# Side-chain replacements in a minibinder for a Halomonadaceae acyl carrier protein

The target, an acyl carrier protein from Halomonadaceae: MNEIKSILINMFEMEEDSISENKTLEELGLDSISIVELQSGLEATLGLPSESLSLMSEMTLEDIENSIERLKNDK

The starting binder, 89 residues long: SPSPSEEEREREIEFIREAFRDLLRRIEEIRAGGGVSEELLERKYAEIAELLREIEEDPDVDVREAREALRAALQTVRALRAAAKAALQ

Predicted complex (target, then binder):
């Protein structure tokens, strides 16, 4: 979770107070291109395979965290 | 289960389609700003539009491959934007 928030703050210059774990990426204000960039950044930072996260507009940060944990456990 | 995973696949394909449409729109914005040749912009627009058409028309499209194509298309558009910025300096 902290890595996701850190990327949102640093890459997209989001205010920490605007980041709610229950809001979707769309509700946080990310467009489709920004979501592709967020996915690329997360995969690189976390050492995940390219295109393994499959982020979408309706996912919340909690959904993303669950997806990350699922990928780490699939080995 | 075909229903939940088919719904998730459909949502993911729709997201990918919208992202490709956004990339095409960004090429038009770069065209309006100037600094990149019309021929290069038309070629890249056509390439990305063809990828979008293939994804729209193929019911068996591999979602992972489509996302990889989208990432590559994003890098192409970023390069066009960088070239446009360099031309204006």
């Amino acid at each position: 979770m902290n890595e996701i928030k850190s990327i949102l703050i640093n890459m997209f210059e989001m205010e920490e107070d605007s980041i709610s774990e229950n809001k979707t990426l769309e509700e946080l204000g990310l467009d489709s291109i920004s979501i592709v960039e967020l996915q690329s950044g997360l995969e690189a930072t976390l050492g995940l395979p390219s295109e393994s996260l499959s982020l979408m507009s309706e996912m919340t940060l909690e959904d993303i965290e669950n997806s990350i944990e699922r990928l780490k456990n699939d080995k | 289960s075909p229903s939940p995973s088919e719904e998730e696949r459909e949502r993911e394909i729709e997201f990918i389609r919208e992202a490709f449409r956004d990339l095409l729109r960004r090429i038009e914005e770069i065209r309006a700003g100037g600094g990149v040749s019309e021929e290069l912009l038309e070629r890249k627009y056509a390439e990305i539009a063809e990828l979008l058409r293939e994804i729209e028309e193929d019911p068996d499209v591999d979602v992972r491959e489509a996302r990889e194509a989208l990432r590559a298309a994003l890098q192409t558009v970023r390069a066009l934007r960088a070239a446009a910025k360099a031309a204006l300096q």

The target site has a hydrophobic centre of Ile33, Ile35, Val36 and Met56, bordered by serines and by the acidic Asp31, Glu37, Glu43, Glu51 and Glu58. The binder meets it with helices 1 and 3. All structures and binding effects here are computed rather than measured, and may be mistaken.

Each mutant is made from, and compared with, the incumbent, meaning the best design so far.

## Mutant 1: D22E, R71Q, L74D

Binder Asp22 and Leu74 rest against target Ile33 and Val36, respectively. Binder Arg71 touches target Ser40, hydrogen-bonds to Ser50 and forms salt bridges with Glu43 and Glu51. In silico, D22E, R71Q and L74D together should lower affinity.

The mutant cannot be placed reliably on the target. Glutamine cannot form salt bridges, and aspartate brings charge to a hydrophobic spot, so either could be responsible.

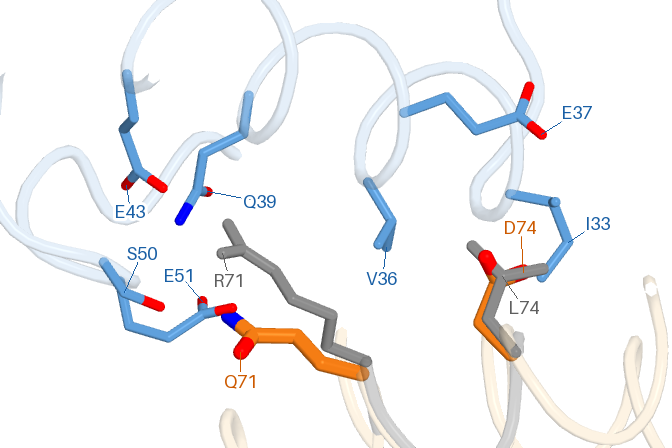
R71Q and L74D laid onto the earlier pose near target Val36, Glu43 and Glu51, with old side chains gray, new ones orange and target residues blue. The close-ups each come from a single predicted structure, whose polar contacts are dashed; some don't hold up in repeat predictions, and the text doesn't count them.

## Mutant 2: E18N, E68K, R71F

Binder Glu18 only grazes target Ser32, as Glu68 does target Glu51, while Arg71 holds its salt bridges. The E18N, E68K, R71F variant is predicted to be a worse binder than the incumbent.

No dependable pose emerges. Phenylalanine offers the target's glutamates neither charge nor hydrogen bonds, a plausible cause, though the other replacements may contribute.

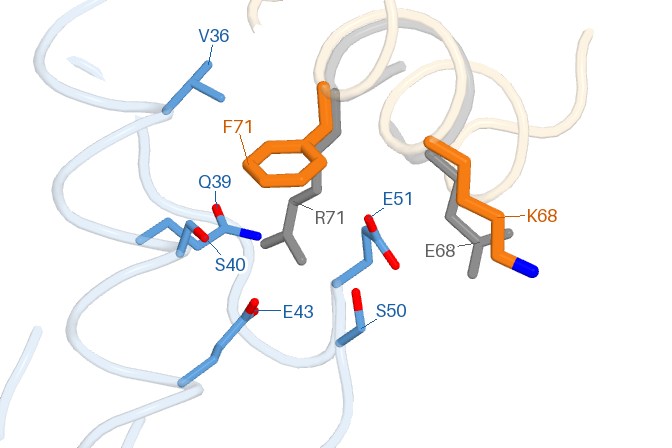
R71F and E68K near target Glu43, Ser50 and Glu51.

## Mutant 3: R78L

Binder Arg78, on helix 3, just brushes target Glu37. Following R78L, modelled binding is essentially unaltered, and the incumbent stays.

Leucine makes equally marginal contact. Opposite charges this loosely associated probably contribute little.

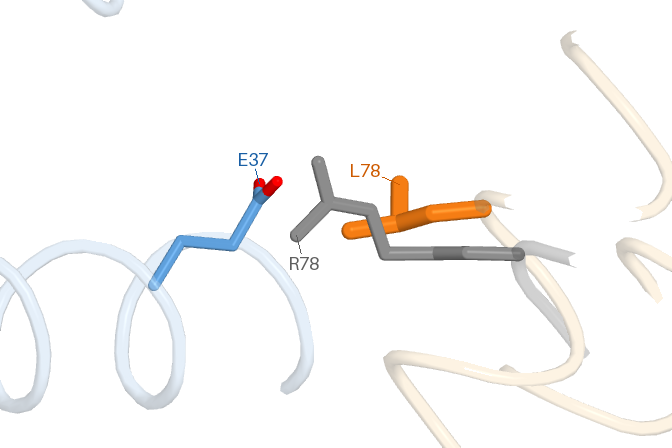
R78L beside target Glu37.

## Mutant 4: R11Y

Binder Arg11, on helix 1, forms a salt bridge with target Glu58. Set against the incumbent, R11Y is predicted to underperform.

Its binding geometry is uncertain, but a lone replacement ties the loss to this position. Neutral tyrosine probably cannot stand in for the charge pair.

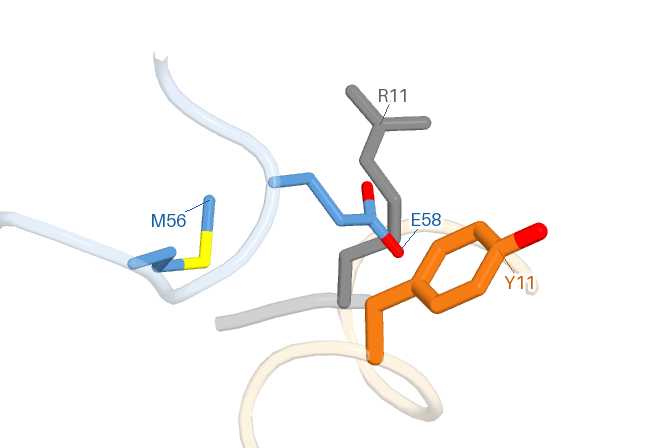
R11Y near target Met56 and Glu58.

## Mutant 5: R11H, E68Y

R11H alters the binder's partner for target Glu58, and E68Y its faint contact with target Glu51. The computed verdict on the pair is poorer binding.

The new contacts cannot be trusted. Histidine is shorter than arginine and mostly uncharged at neutral pH, so a lost salt bridge would fit here too, although E68Y is not ruled out.

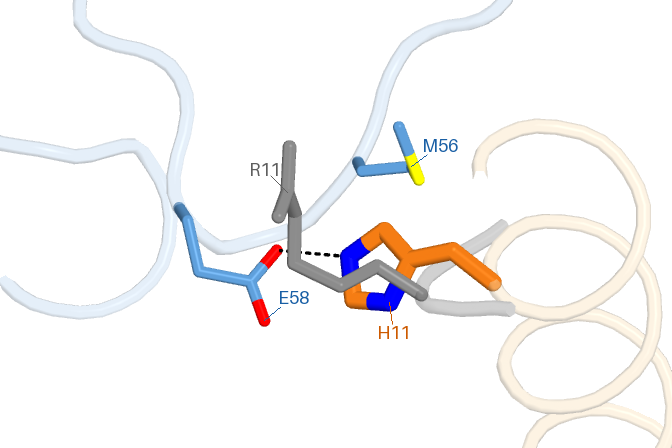
R11H near target Met56 and Glu58.

## Mutant 6: R64D, R71K

Binder Arg64 skims target Ser50 and Glu51, both of which binder Arg71 engages directly. In the presence of R64D and R71K, predicted binding appears diminished.

The complex is poorly defined. Lysine keeps the charge but lacks arginine's reach and branched hydrogen-bonding group. Alternatively, the new aspartate may be repelled by this acidic patch.

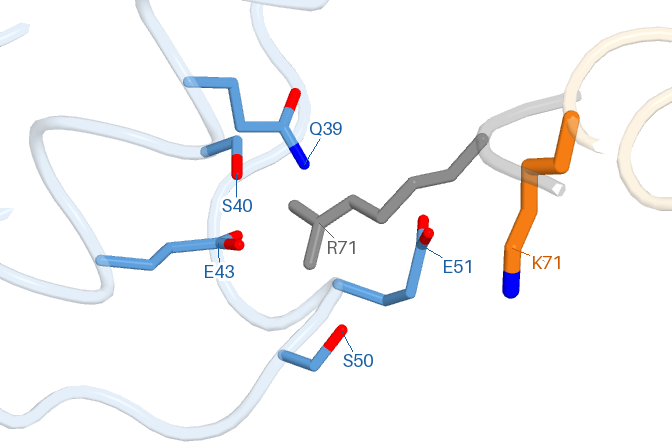
R71K near target Glu43, Ser50 and Glu51.

## Mutant 7: E12I, R71S, R78Q

Binder Glu12 hydrogen-bonds to target Ser54 and lies against Met56. Binder Arg71 pairs with target Glu43 and Glu51, and binder Arg78 hardly reaches target Glu37. By calculation, E12I, R71S and R78Q should lower affinity.

No convincing arrangement is found. Since position 78 tolerates leucine, the likelier causes are the short, neutral serine and an isoleucine side chain that cannot hydrogen-bond.

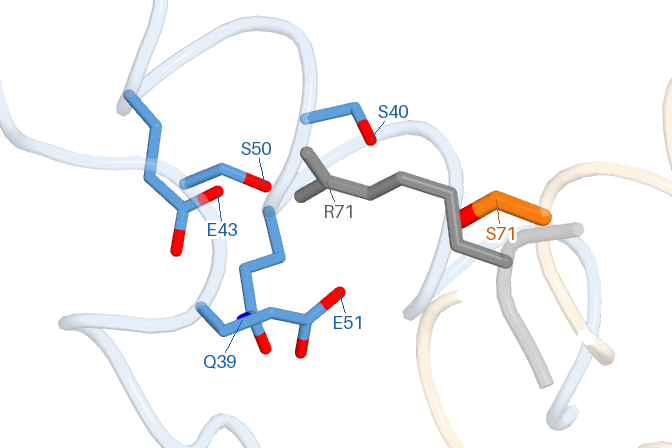
R71S near target Ser40, Glu43 and Glu51.

## Mutant 8: D22E, R67L, E68R

Binder Arg67 hydrogen-bonds to target Gln39 and the Leu55 backbone, and touches Glu51 and Ser54. Binder Asp22 meets target Ile33, and binder Glu68 grazes target Glu51. The D22E, R67L, E68R variant is predicted to bind about as well as the incumbent, which stays.

Binder Leu67 and Arg68 both contact target Glu51, while Glu22 keeps target Ile33 but sits near the like-charged Asp31. Binder Arg64 gains a hydrogen bond to the target's Ser50 backbone, Arg71 switches its own from target Ser50 to Gln39, and Leu74 leaves target Val36. Gains and losses may cancel.

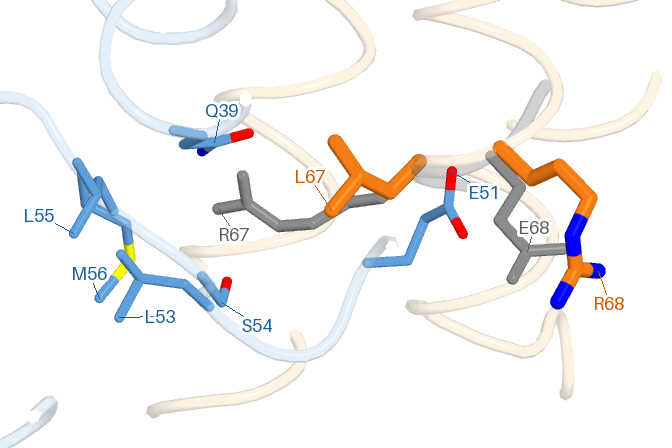
R67L and E68R near target Gln39, Glu51 and Ser54.

## Mutant 9: F15L, L23F

Binder Phe15 nestles among target Ser32, Ile35, Val36 and Met56, and binder Leu23 meets target Ile33. Following F15L and L23F, modelled binding is reduced.

Without a reliable pose, two readings remain open: leucine may underfill the hydrophobic centre, or phenylalanine at position 23 may crowd target Ile33.

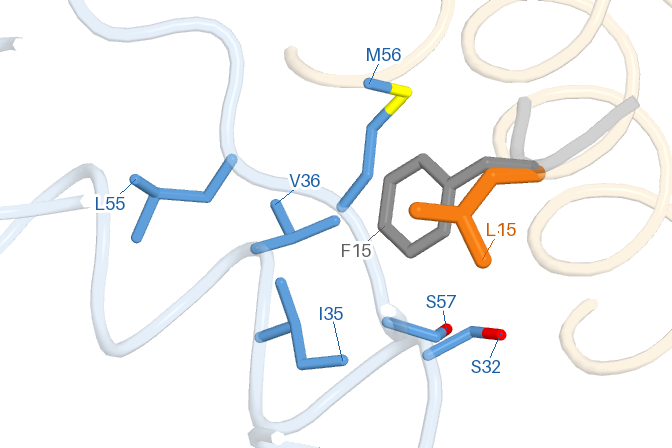
F15L laid onto the earlier pose near target Ser32, Ile35, Val36 and Met56.

## Mutant 10: E8D, R71M, L74F

Binder Glu8 scarcely reaches target Met56, Arg71 bridges the target's glutamates, and Leu74 leans on target Val36. The set E8D, R71M, L74F is expected to underperform the incumbent.

Its placement is unresolved. Methionine has length but no charge, which again suggests lost salt bridges, though the bulkier ring at position 74 could also interfere.

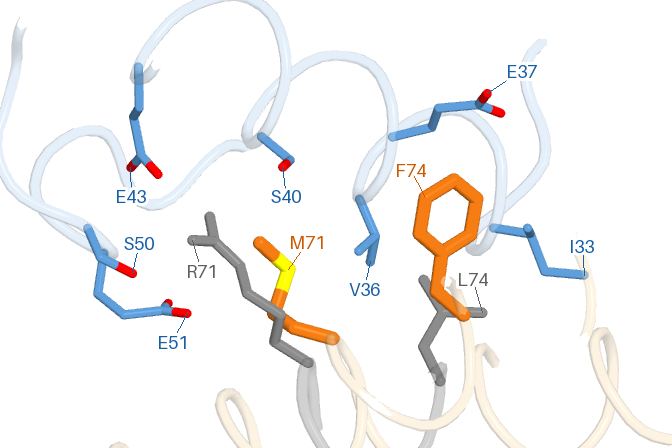
R71M and L74F near target Val36, Glu43 and Glu51.

## Mutant 11: D62S, L70V, R78L

Binder Asp62 lies in a loop without steady target contact. On helix 3, Leu70 touches target Val36 and Arg78 brushes target Glu37. The computed verdict on D62S, L70V and R78L is improved binding, and this mutant becomes the incumbent.

Binder Val70 and Leu78 keep their predecessors' contacts, and Ser62 makes none. The additions are on helix 1, where Ala19 now meets target Ser32 and Ile33, and Asp22 meets target Asp31. Perhaps the smaller valine lets that helix settle closer. R78L alone makes little difference, but the credit cannot be assigned to any one replacement.

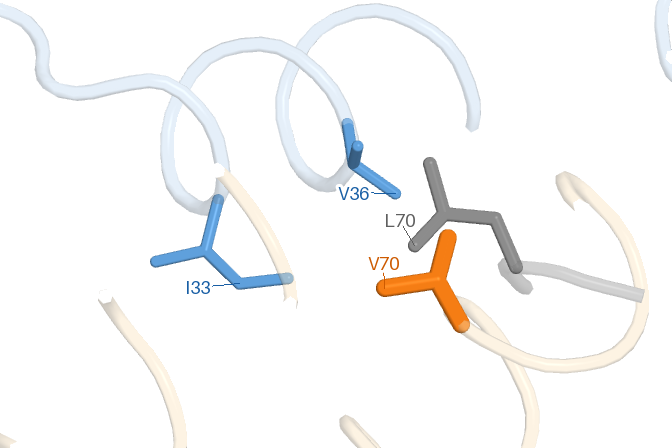
L70V near target Ile33 and Val36.

## Mutant 12: L23A

Binder Leu23, on helix 1, rests against target Ile33. With L23A present, predicted binding appears enhanced, and the replacement is carried forward.

Alanine still touches Ile33. A methyl group may leave this branched target residue more room while keeping its surroundings hydrophobic, which also fits the earlier loss with a mutant containing L23F.

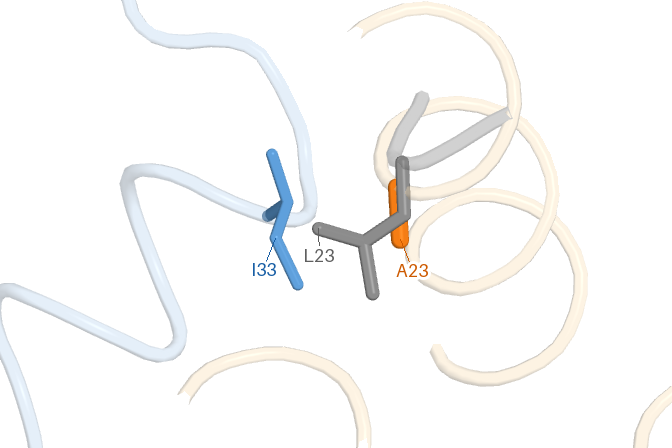
L23A beside target Ile33.

## Mutant 13: I16V, A83R

Neither binder Ile16, on helix 1, nor Ala83, on helix 3, steadily contacts the target. In silico, I16V with A83R should raise affinity, so both join the incumbent.

The new residues make no steady contact either, although binder Arg71 regains its packing against target Ser40. The contacts do not clearly explain the gain. Altered helix packing or extra positive charge toward an acidic target might contribute.

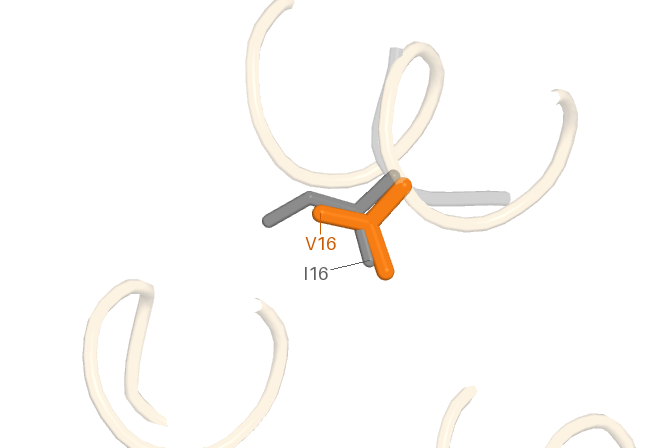
I16V, with no target residue close enough to draw.

## Mutant 14: E42D

Binder Glu42 sits on helix 2, outside the interface. The E42D variant is predicted to be about as good a binder as the incumbent, and is not kept.

Aspartate also stays clear of the target and preserves the charge, so the target probably senses little difference.

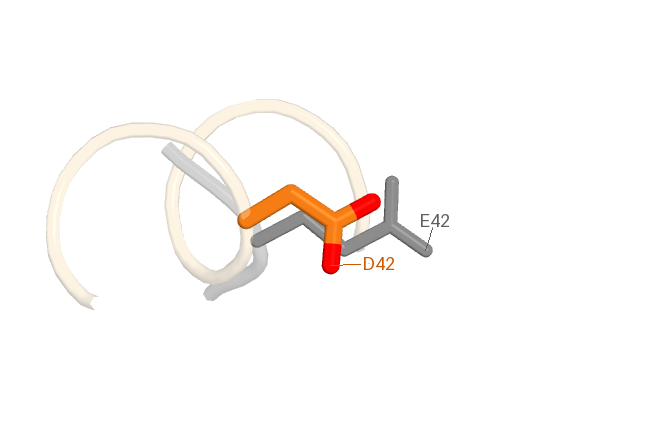
E42D, with no target residue near enough to show.

## Mutant 15: R64Y, Q75V

In the incumbent, Arg64 and Gln75 on helix 3 have no lasting target contact. Following R64Y and Q75V, computed binding is about the same, and neither is retained.

Binder Tyr64 now lies against target Glu51, while Val75 remains unengaged. Binder Glu68 gains a hydrogen bond to target Ser50 but also approaches Glu51, and that repulsion may offset the added contacts.

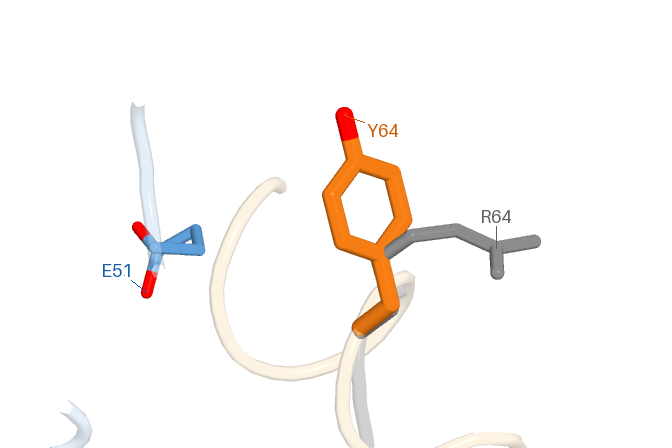
R64Y beside target Glu51.

## Mutant 16: D22H, V70L, L78R

Binder Asp22 now hydrogen-bonds to the backbone of target Ser32 and Ile33, and touches Ile33 and the like-charged Asp31. Binder Val70 meets target Val36, and Leu78 skims target Glu37. Together, D22H, V70L and L78R are predicted to fall far below the incumbent.

No credible pose results. Aspartate is well suited to accepting backbone hydrogen bonds at the start of a helix, and histidine may fit poorly there. The other replacements partly undo mutant 11, however, so the blame may be shared.

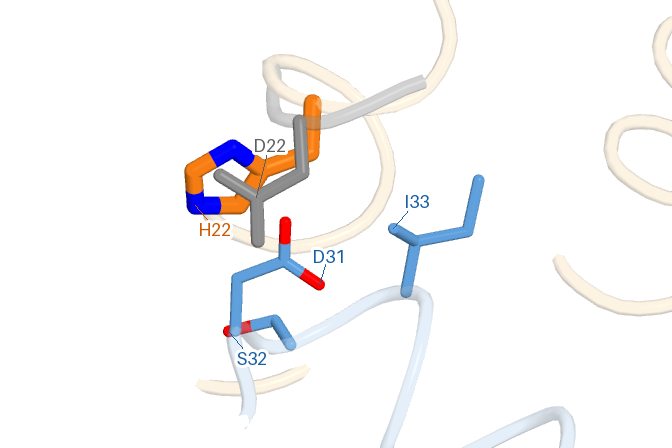
D22H near target Asp31, Ser32 and Ile33.

## Mutant 17: E12N, A23Y

Binder Glu12 lies along target Met56, and binder Ala23 against target Ile33. The prediction for E12N with A23Y is much poorer binding.

The mutant has no well-defined position on the target. Tyrosine plausibly collides with Ile33, in keeping with the other results at position 23, though shortening residue 12 may also cost contact.

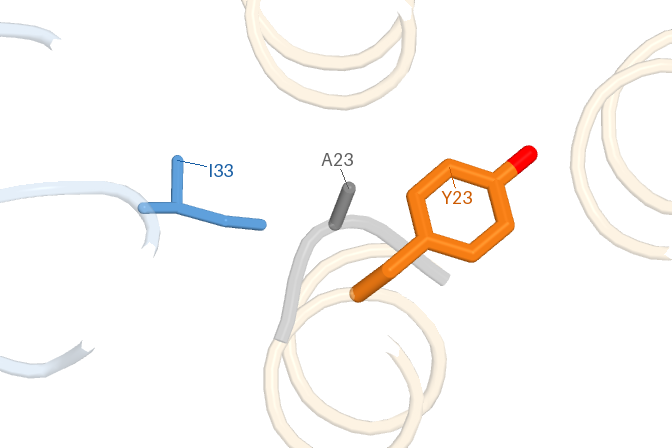
A23Y beside target Ile33.

## Mutant 18: S3P

Binder Ser3 lies in the N-terminal loop, with no steady target contact. In the presence of S3P, modelled binding appears unaffected, and the incumbent stays.

Proline makes no contact either, and stiffening a loop away from the site probably matters little.

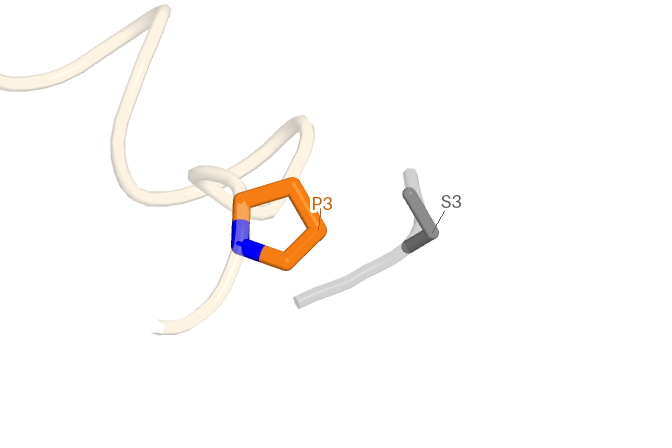
S3P, with the old binder laid onto the new pose and no target residue close enough to draw.

## The resulting design

The best design is mutant 13, which carries I16V, L23A, D62S, L70V, R78L and A83R and is predicted to bind far better than the start.

Its sequence: SPSPSEEEREREIEFVREAFRDALRRIEEIRAGGGVSEELLERKYAEIAELLREIEEDPDVSVREAREAVRAALQTVLALRARAKAALQ

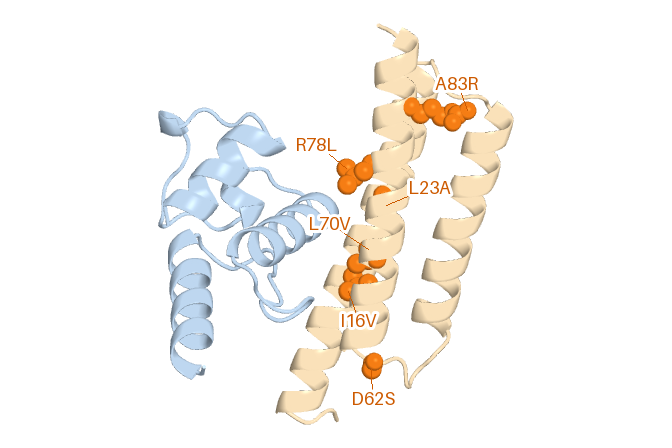
The whole final complex, with the target pale blue, the binder pale orange and side chains that differ from the start as orange spheres.

## What this target wants from a binder

The predictions favor a hydrophobic centre with carefully sized side chains. Binder Phe15 covers target Ile35, Val36 and Met56, and binder Leu74 lies across target Ile33, Val36 and Glu37. Small residues, binder Ala19 and Ala23, accommodate target Ile33, with direct evidence for alanine at position 23. Binder Val70 appears to suit target Val36, although it is only tested alongside other replacements.

Around that centre, the predictions favor arginines facing the target's acids: binder Arg11 with target Glu58, and binder Arg71 with target Glu43 and Glu51. Every mutant replacing either is predicted to bind worse, though only Arg11 is tested alone. Binder Arg25 and Arg26 pair with target Asp31 but are never varied. Nearby, binder Asp22 hydrogen-bonds to the target backbone, and Glu18 to target Ser32. Binder Arg67 seems replaceable, at least when other positions change with it.

The changes to avoid, on these predictions, are removing Arg11 or Arg71 and adding bulk at position 23. Evidence from combined replacements also cautions against shrinking Phe15, placing histidine at position 22, and putting an acidic or aromatic side chain at position 74.